# Mutating a minibinder against an ATPase core domain

Let's begin with the starting design, a helical minibinder of 85 residues: MSLKEEFVKGIRDIIKEVKKETKGSEEEIQKKQEKALNLLFLKFYGRLIDEGEGLEFLDDLEKIYNSKYLNNEKLEKEIEKIEKY

Its target is an ATPase AAA-type core domain-containing protein, possibly just one domain of it: MKFIKQEIRLSVENVDPPTSFKKHRHGSLLPNTIRALIVGPSGCGKTNLIFTLLTHINGIRFHNVYIYSKTLDQPKYKMLSDILSDTDVGLFKFYENEQVIEPEKALPNSVFVFDDIISENQKIARTYFSRGRHNLIDVCYLAQSYSKVPKQLLRDNANFIVLFKQDETNLKHVYNEHCSGDMTYFELKIFCTSCWRKGRFEFIVINKDCERDNGRYRHGFDTFVVI

Backbone model:
């Protein structure tokens, strides 16, 4: 194999703004733009996890919270509403799919949470995952099973995957879509099961914006794993 | 008092008052301080961003929050850095 450099040159020029990429917009353990899938069965700790991300200084940083959920009456959303009622943080709730505003009409510096909507039309969630960051909108999608999350524009665009215990069928999808360049399926299975068996509420993180050996794979948010 | 000065005063008050009122291990005191600081953060976060403080201020807040500094002289130095912004 030979690389033969031509005399005629065409090089890609960097036209990106130089200053904005050096600052973390959110807590230092999170990516600068968030397209998160939070996947786990009922009662696994997804509620505590999303609540932590929305209320912790090392979590997601925002001026507004948008929530689309078929289960808005859950205690966590009442608790969040009570906490935010004495703040300047905006809280906007949608129960019906047709009420959900497009990303371009949402306020910037916002996080949009999609919770318990797998039975609804997924077009708006796909739109937020593909385009939300252009208006400084971070997104979280909560689901019980990885394989039931739409592949197009959701699983394909996710950069931050939180994975509570999943069966082997779902874990194979995660492997093929996110991990196959870094490890074998057996290595992924050992990693995940090693973490999940340590407790009822254990989860792993795949942060695709990190280097393989520097935070891409984690037990929890803050324990980096080298595969 | 500026928004920044108000927030820093809130941090100092929480650290002192939770330590004074909580009988328990250093770990138990720190956990209660962290919960109170999270609520303070939520109260001020949007206004701090809107006043054009930038992400550097939030990075300095992480240093305070991450607890190594809650009860020593290094904590005061980190707070002083925040007051400069």
């Amino acid at each position: 194999m030979k690389f033969i450099k031509q005399e005629i040159r065409l090089s890609v020029e960097n036209v990106d703004p130089p200053t904005s990429f050096k600052k973390h917009r959110h807590g230092s353990l999170l990516p600068n733009t968030i397209r998160a899938l939070i996947v786990g069965p009922s009662g696994c700790g997804k509620t505590n996890l999303i609540f932590t991300l929305l209320t912790h200084i090392n979590g997601i940083r925002f001026h507004n919270v948008y929530i689309y959920s078929k289960t808005l009456d859950q205690p966590k959303y009442k608790m969040l509403s009570d906490i935010l009622s004495d703040t300047d943080v905006g809280l906007f709730k949608f129960y019906e799919n047709e009420q959900v505003i497009e990303p371009e009409k949402a306020l910037p510096n916002s996080v949009f949470v999609f919770d318990d909507i797998i039975s609804e039309n997924q077009k708006i969630a796909r739109t937020y995952f593909s385009r939300g960051r252009h208006n400084l909108i971070d997104v979280c999608y909560l689901a019980q099973s990885y394989s039931k999350v739409p592949k197009q524009l959701l699983r394909d665009n996710a950069n931050f995957i939180v994975l509570f215990k999943q069966d082997e069928t779902n874990l194979k999808h995660v492997y093929n879509e996110h991990c196959s360049g870094d490890m074998t399926y057996f290595e992924l299975k050992i990693f995940c099961t090693s973490c999940w068996r340590k407790g009822r509420f254990e989860f792993i993180v795949i942060n695709k914006d990190c280097e393989r050996d520097n935070g891409r794979y984690r037990h929890g948010f803050d324990t980096f794993v080298v595969i | 008092m500026s928004l920044k000065e108000e927030f820093v005063k809130g941090i100092r008050d929480i650290i002192k008052e939770v330590k004074k009122e909580t009988k328990g291990s250093e770990e138990e005191i720190q956990k209660k301080q962290e919960k109170a600081l999270n609520l303070l953060f939520l109260k001020f976060y949007g206004r701090l961003i809107d006043e054009g403080e930038g992400l550097e201020f939030l990075d300095d807040l992480e240093k305070i929050y991450n607890s190594k500094y809650l009860n020593n002289e290094k904590l005061e130095k980190e707070i002083e850095k925040i007051e400069k912004y």

How does the binder sit? At the outset, it finds no dependable position on the target. Every structure and binding effect we discuss comes from computation, with nothing measured. At each step, we mutate the binder and compare it with the current lead, the best design so far.

## Step 1

We try L58E/L61R/N66L, all in helix 3, where the original residues have no defined partners. The variant ranks lower and is set aside. It still has no settled position, so contacts cannot explain the drop.

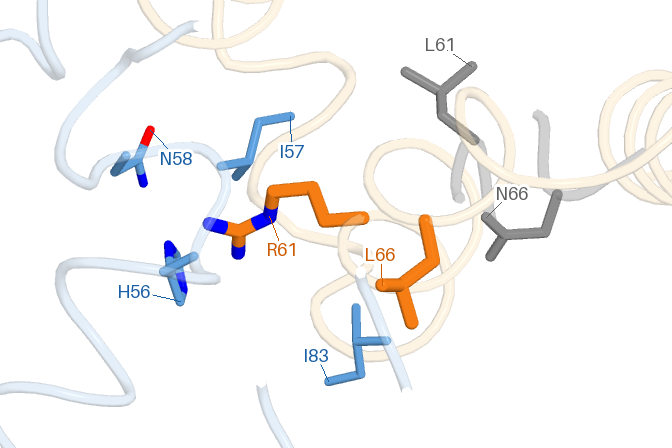
L61R/N66L near target His56, Ile57 and Asn58, with the old binder overlaid on the new pose, old side chains gray, new ones orange and target residues blue. In every panel, a dashed line is a polar contact in that particular model; some don't hold up in repeat predictions, and the text doesn't count them.

## Step 2

D50K/E62A replaces an acidic residue in helix 2 and another in helix 3, neither with a known contact. Computed binding goes up, and this becomes the current lead.

Now the binder docks. Its Ala62 rests against target Ile57, and its Lys50 grazes target His63. Shedding negative charge may help, though we cannot divide the credit between the mutations.

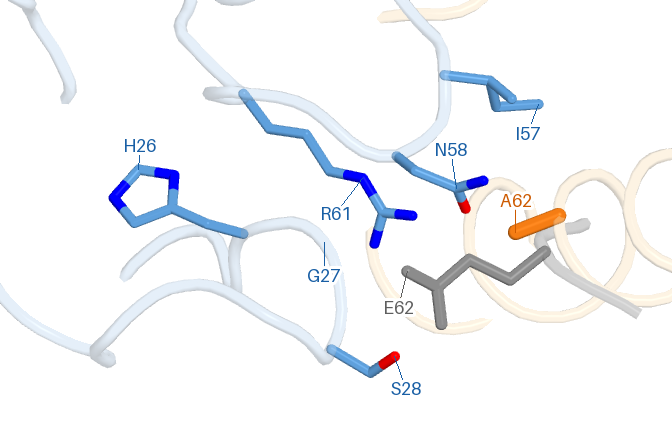
E62A with target Ser28, Ile57, Asn58 and Arg61.

## Step 3

Next comes D59E/L61M/A62E, in helix 3. Binder Asp59 forms a salt bridge with target Arg61, while Leu61 brushes target Ile57 and Ala62 packs against it. The variant ranks about level, so we keep the current lead.

The binder shifts. Glu59 pairs with target Arg25, Glu62 takes over target Arg61 and hydrogen-bonds to Ser28, and Met61 lies against target Ile57. Binder Lys43 also reaches target Thr87. Apparently, one workable arrangement replaces another.

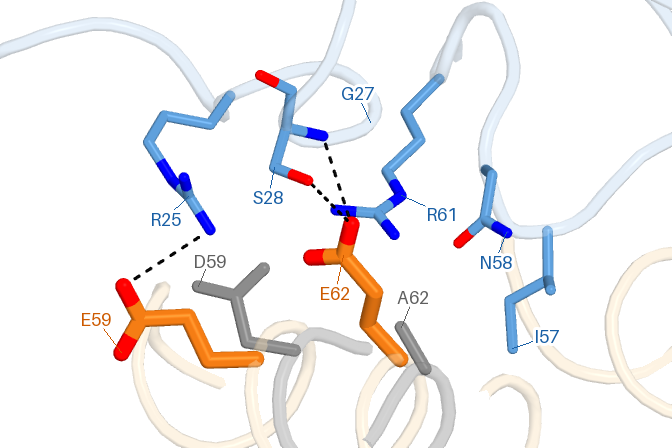
A62E/D59E with target Arg25, Ser28 and Arg61.

## Step 4

In helix 2, binder Phe41 leans on target Ile57. What does F41N do? It is predicted to destabilize the complex, and no reliable placement survives. A short, polar asparagine probably covers the isoleucine poorly.

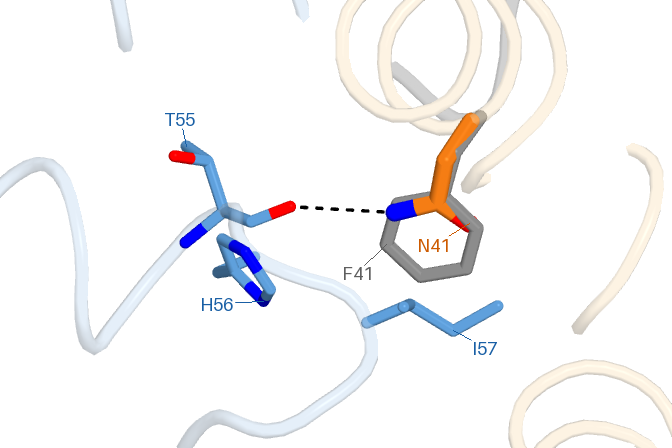
F41N beside target Thr55, His56 and Ile57.

## Step 5

D59L puts a similarly sized hydrocarbon in place of the aspartate that pairs with target Arg61. Computed binding goes down sharply, and the docking becomes uncertain. Leucine cannot form a salt bridge. Since glutamate was tolerated here in step 3, the negative charge is likely what matters.

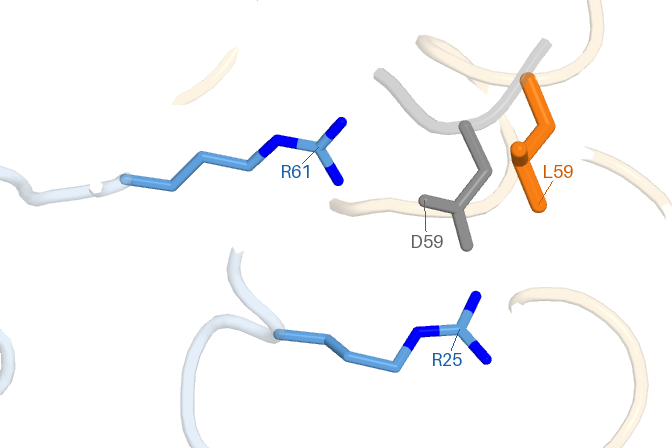
D59L, overlaid on the earlier pose, with target Arg25 and Arg61.

## Step 6

Consider F41M/E51Q/Y65N. Binder Phe41 touches target Ile57, and Glu51, in a loop, touches target His63. Tyr65, in helix 3, lies against target His56 and Ile57, hydrogen-bonding to the histidine.

The combination scores below the current lead and has no clear binding mode. Removing both rings from around target Ile57 could be costly, but the loop mutation may contribute too.

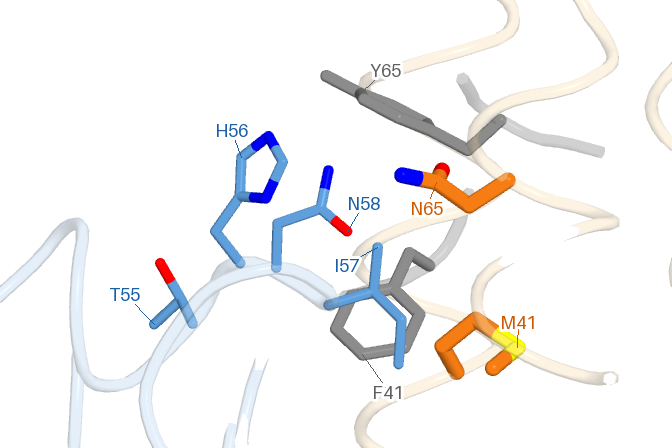
Y65N/F41M near target His56, Ile57 and Asn58.

## Step 7

K50Q/E51Q neutralizes two neighbors at target His63, which Lys50 skims and Glu51 packs against. This variant ranks lower, with its position unresolved. The net charge is unchanged, so the individual side chains may matter, though we cannot yet say which.

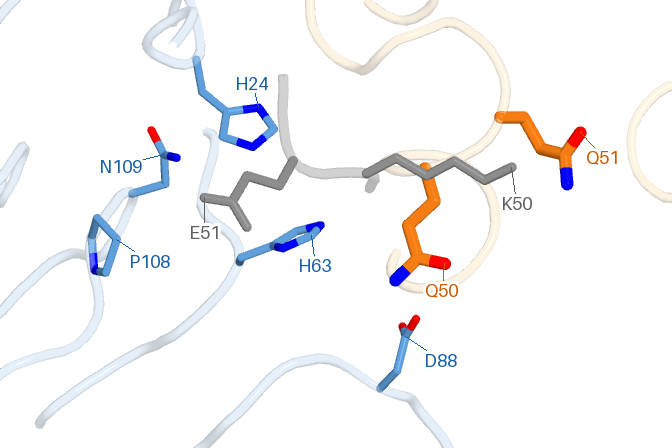
K50Q/E51Q, overlaid on the earlier pose, with target His63, Asp88 and Asn109.

## Step 8

F57L trims a helix 3 residue that has no lasting contact with the target. The mutation is predicted to stabilize the complex, and we carry it forward.

Binder Leu57 makes no steady contact either. Elsewhere, binder Ile49 meets target His24, while Leu42, Leu55 and Leu58 lose their packing on target Ile83, Arg25 and Arg61, respectively. The helices may settle differently, but these contacts do not explain the gain.

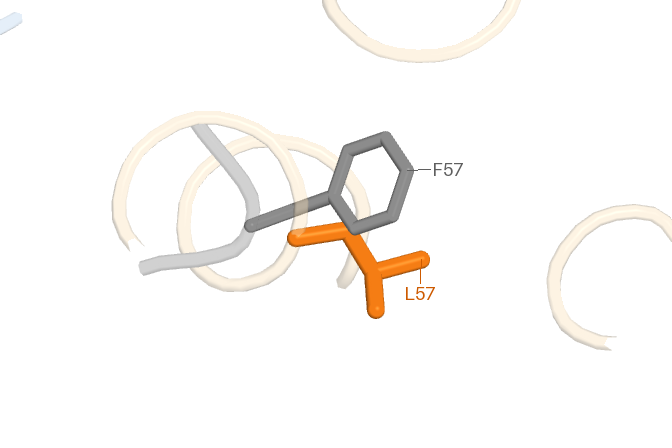
F57L, with no target residue close enough to draw.

## Step 9

With F41K, we replace a ring that now rests on target His56 and Ile57. The variant scores above the current lead and takes its place.

Lys41 still packs against target Ile57 and adds a hydrogen bond to the backbone of target Thr55. Binder Asn38 gains contact with target Ile57 as Ala62 loses it, Leu42 regains target Ile83, and the Leu58 backbone hydrogen-bonds to target Arg61.

Why lysine? Plausibly, its long carbon chain covers the isoleucine while its amine reaches a backbone oxygen. Asparagine is too short to do both, and methionine and phenylalanine lack the donor.

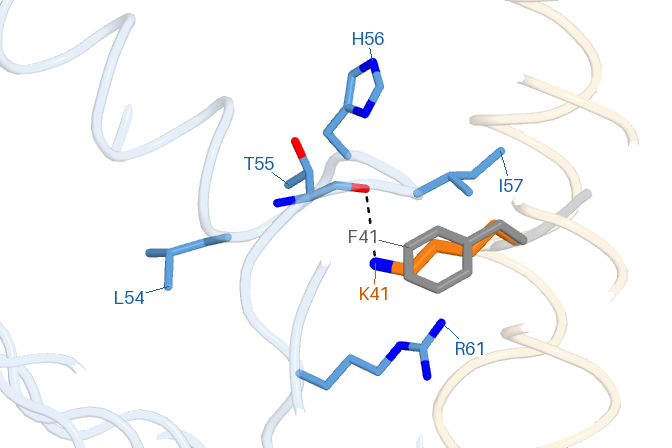
F41K with target Thr55, His56 and Ile57.

## Step 10

Here is K50Q alone, with binder Lys50 now lying against target Asp88. Computed binding drops steeply, and the binder loses its defined position. A positive charge beside that aspartate probably helps this design, and glutamine cannot supply one.

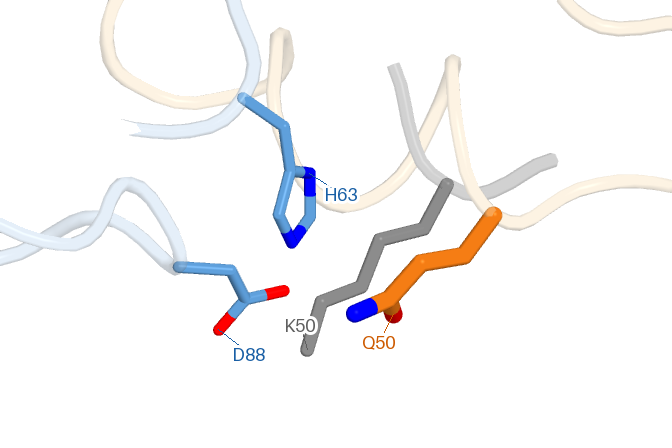
K50Q near target His63 and Asp88.

## Step 11

Now take E51Q alone. In the current lead, this loop glutamate has no consistent partner on the target. The variant ranks far lower, without a trustworthy placement. Interface contacts offer no explanation, though the charge might support the binder's own loop.

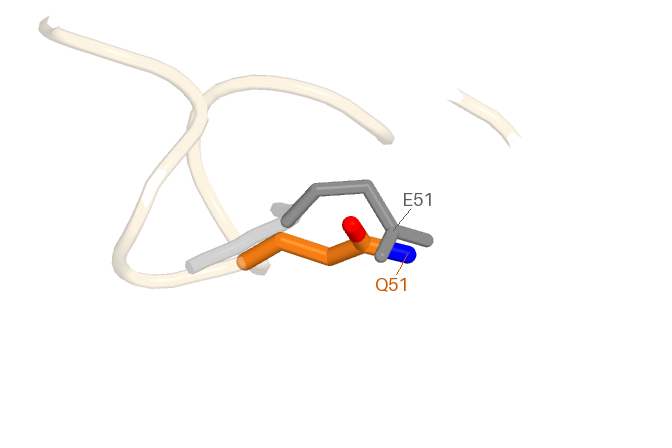
E51Q, with no target residue within drawing range.

## Step 12

A62E restores the starting glutamate where alanine lightly touches target Ile57 and Asn58. It is predicted to destabilize the complex severely, and the docking is again uncertain.

A larger, charged side chain may not fit this arrangement. Remember that step 3 accommodated Glu62, but with two companion mutations and a shifted binder, so its cost seems to depend on context.

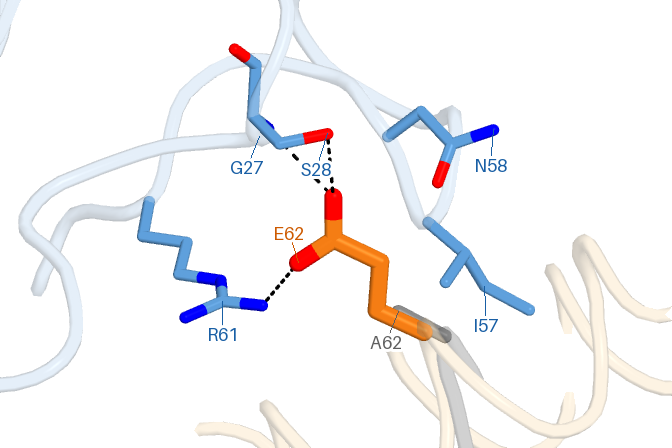
A62E beside target Ile57, Asn58 and Arg61.

## Step 13

Y45T/K50H/L55Y spans helices 2 and 3. Binder Tyr45 packs against target Phe62 and Val89 and hydrogen-bonds to the Phe62 backbone. Lys50 contacts target Asp88, and Leu55 just reaches target Arg61. Computed binding goes up by a large margin, and all three mutations join the current lead.

Thr45 nestles against target Arg61 and Phe62, Tyr55 lies on target Arg25, and His50 brushes target His63 and Asn109. Binder Lys41 switches its hydrogen bonding from target Thr55 to the backbones of His56 and Ile60. Binder Leu42 moves from target Ile83 to Leu84, and Ile49 loses a backbone hydrogen bond to target His63.

The smaller threonine may let helix 2 seat better, and an aromatic ring suits an arginine's flat end, but neither effect is isolated. Notice that Lys50, despite step 10, is replaceable in this combination.

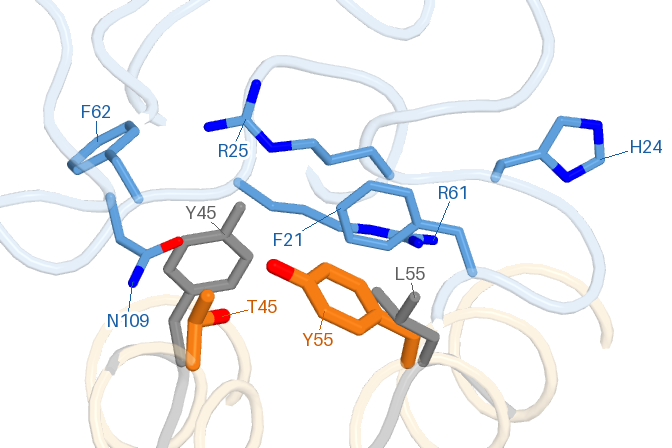
Y45T/L55Y with target Arg25, Arg61 and Phe62, the old binder overlaid on the new pose.

## Step 14

T45V/L61F alters the threonine against target Arg61 and Phe62, and the leucine against target Ile57. Computed binding stays roughly the same, as does our current lead.

Val45 retains only target Arg61, and Phe61 keeps target Ile57. Binder Arg47 gains target Asp88, Ile49 gains target Phe62, and Tyr55 adds a hydrogen bond to target Arg25. Valine resembles threonine in shape, so the hydroxyl may be dispensable. Extra contacts alone do not guarantee a higher rank.

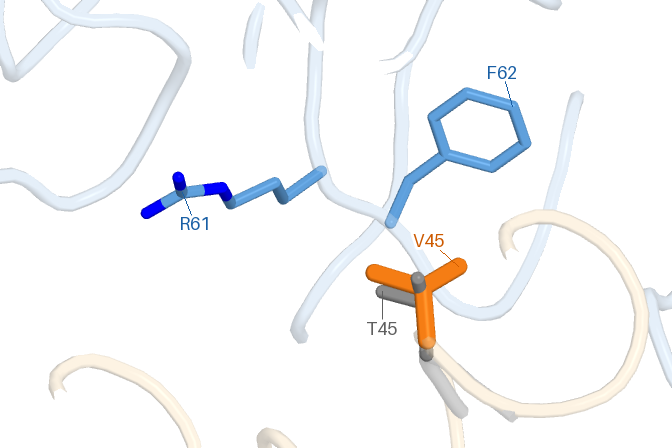
T45V against target Arg61 and Phe62.

## Step 15

Both mutations in L39I/G46T fall in helix 2. Binder Leu39 grazes target Ile83, and the Gly46 backbone hydrogen-bonds to target His63. The pair scores below the current lead.

Ile39 keeps its light contact, while Thr46 packs against the histidine without the hydrogen bond. The added side chain may hold the helix away, although the isoleucine could share the blame.

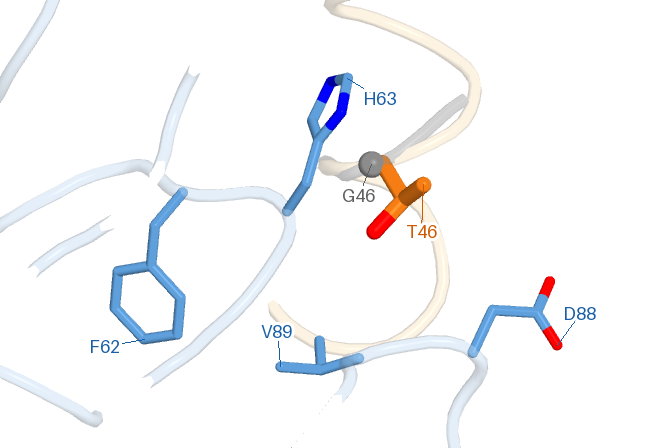
G46T near target Phe62, His63 and Asp88.

## Step 16

G46T/D59W changes the glycine bonded to target His63 and the aspartate paired with target Arg61. The variant ranks far lower and has no dependable position. Tryptophan cannot keep the salt bridge, which echoes step 5, and threonine may add crowding.

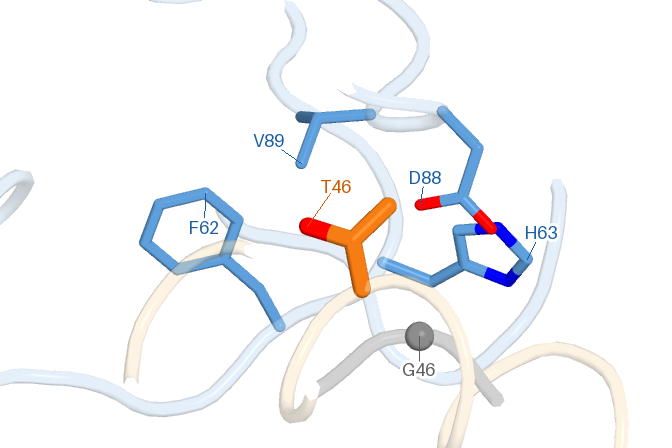
G46T, overlaid on the earlier pose, with target Phe62, His63 and Asp88.

## Step 17

L58K concerns a helix 3 leucine that packs against target Arg61 and hydrogen-bonds to it through the backbone. Computed binding falls a long way, leaving the placement unresolved. Lysine likely sacrifices packing and brings positive charge up against the arginine. Glutamate here was also part of a lower-ranked variant in step 1, consistent with a preference for hydrocarbon.

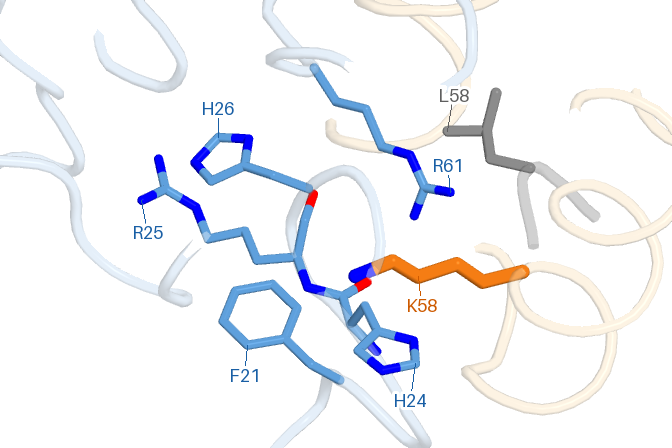
L58K, overlaid on the earlier pose, with target His24, Arg25 and Arg61.

## What this target asks of a binder

The best design is the one from step 13. It carries F41K/Y45T/D50H/L55Y/F57L/E62A, ranks far above the start and has a confidently predicted interface: MSLKEEFVKGIRDIIKEVKKETKGSEEEIQKKQEKALNLLKLKFTGRLIHEGEGYELLDDLAKIYNSKYLNNEKLEKEIEKIEKY

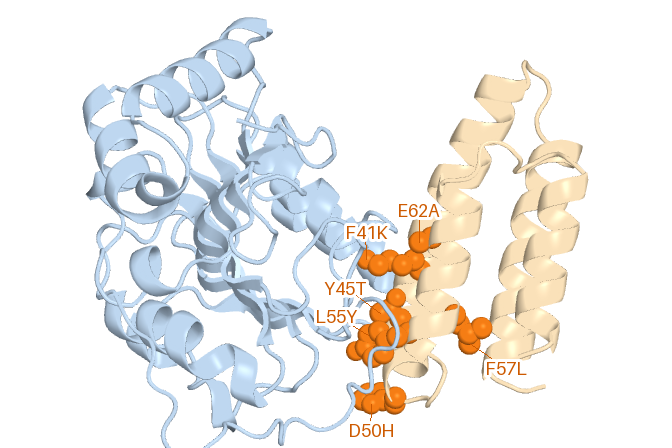
The whole final complex, with the target pale blue, the binder pale orange and side chains that differ from the start as orange spheres.

So what do the predictions favor? Around target Arg61, they favor an acid at binder position 59 and a nonpolar leucine at 58. A tyrosine at binder position 55 covers nearby target Arg25, though it arrives only as part of a group.

Around target His56 and Ile57, they favor packing combined with hydrogen bonding. Binder Lys41 supplies length and a donor, Asn38 and Tyr65 make both kinds of contact, and position 61 accepts several hydrophobic side chains. Binder Asn66 adds a hydrogen bond to target Asn58.

Along helix 2, binder Leu42 packs against target Thr55, Phe62 and Leu84, while Lys43 and Ile49 meet target Thr87 and Asn109. The preferred designs have a compact residue at 45, and glycine at 46 for a close approach to target His63.

The predictions argue against a short polar residue at binder position 41, glutamine at 50, charge at 58, a hydrophobic residue at 59 and glutamate introduced alone at 62. They also favor Glu51 and Leu57 in the binder, which matter even without a steady contact with the target.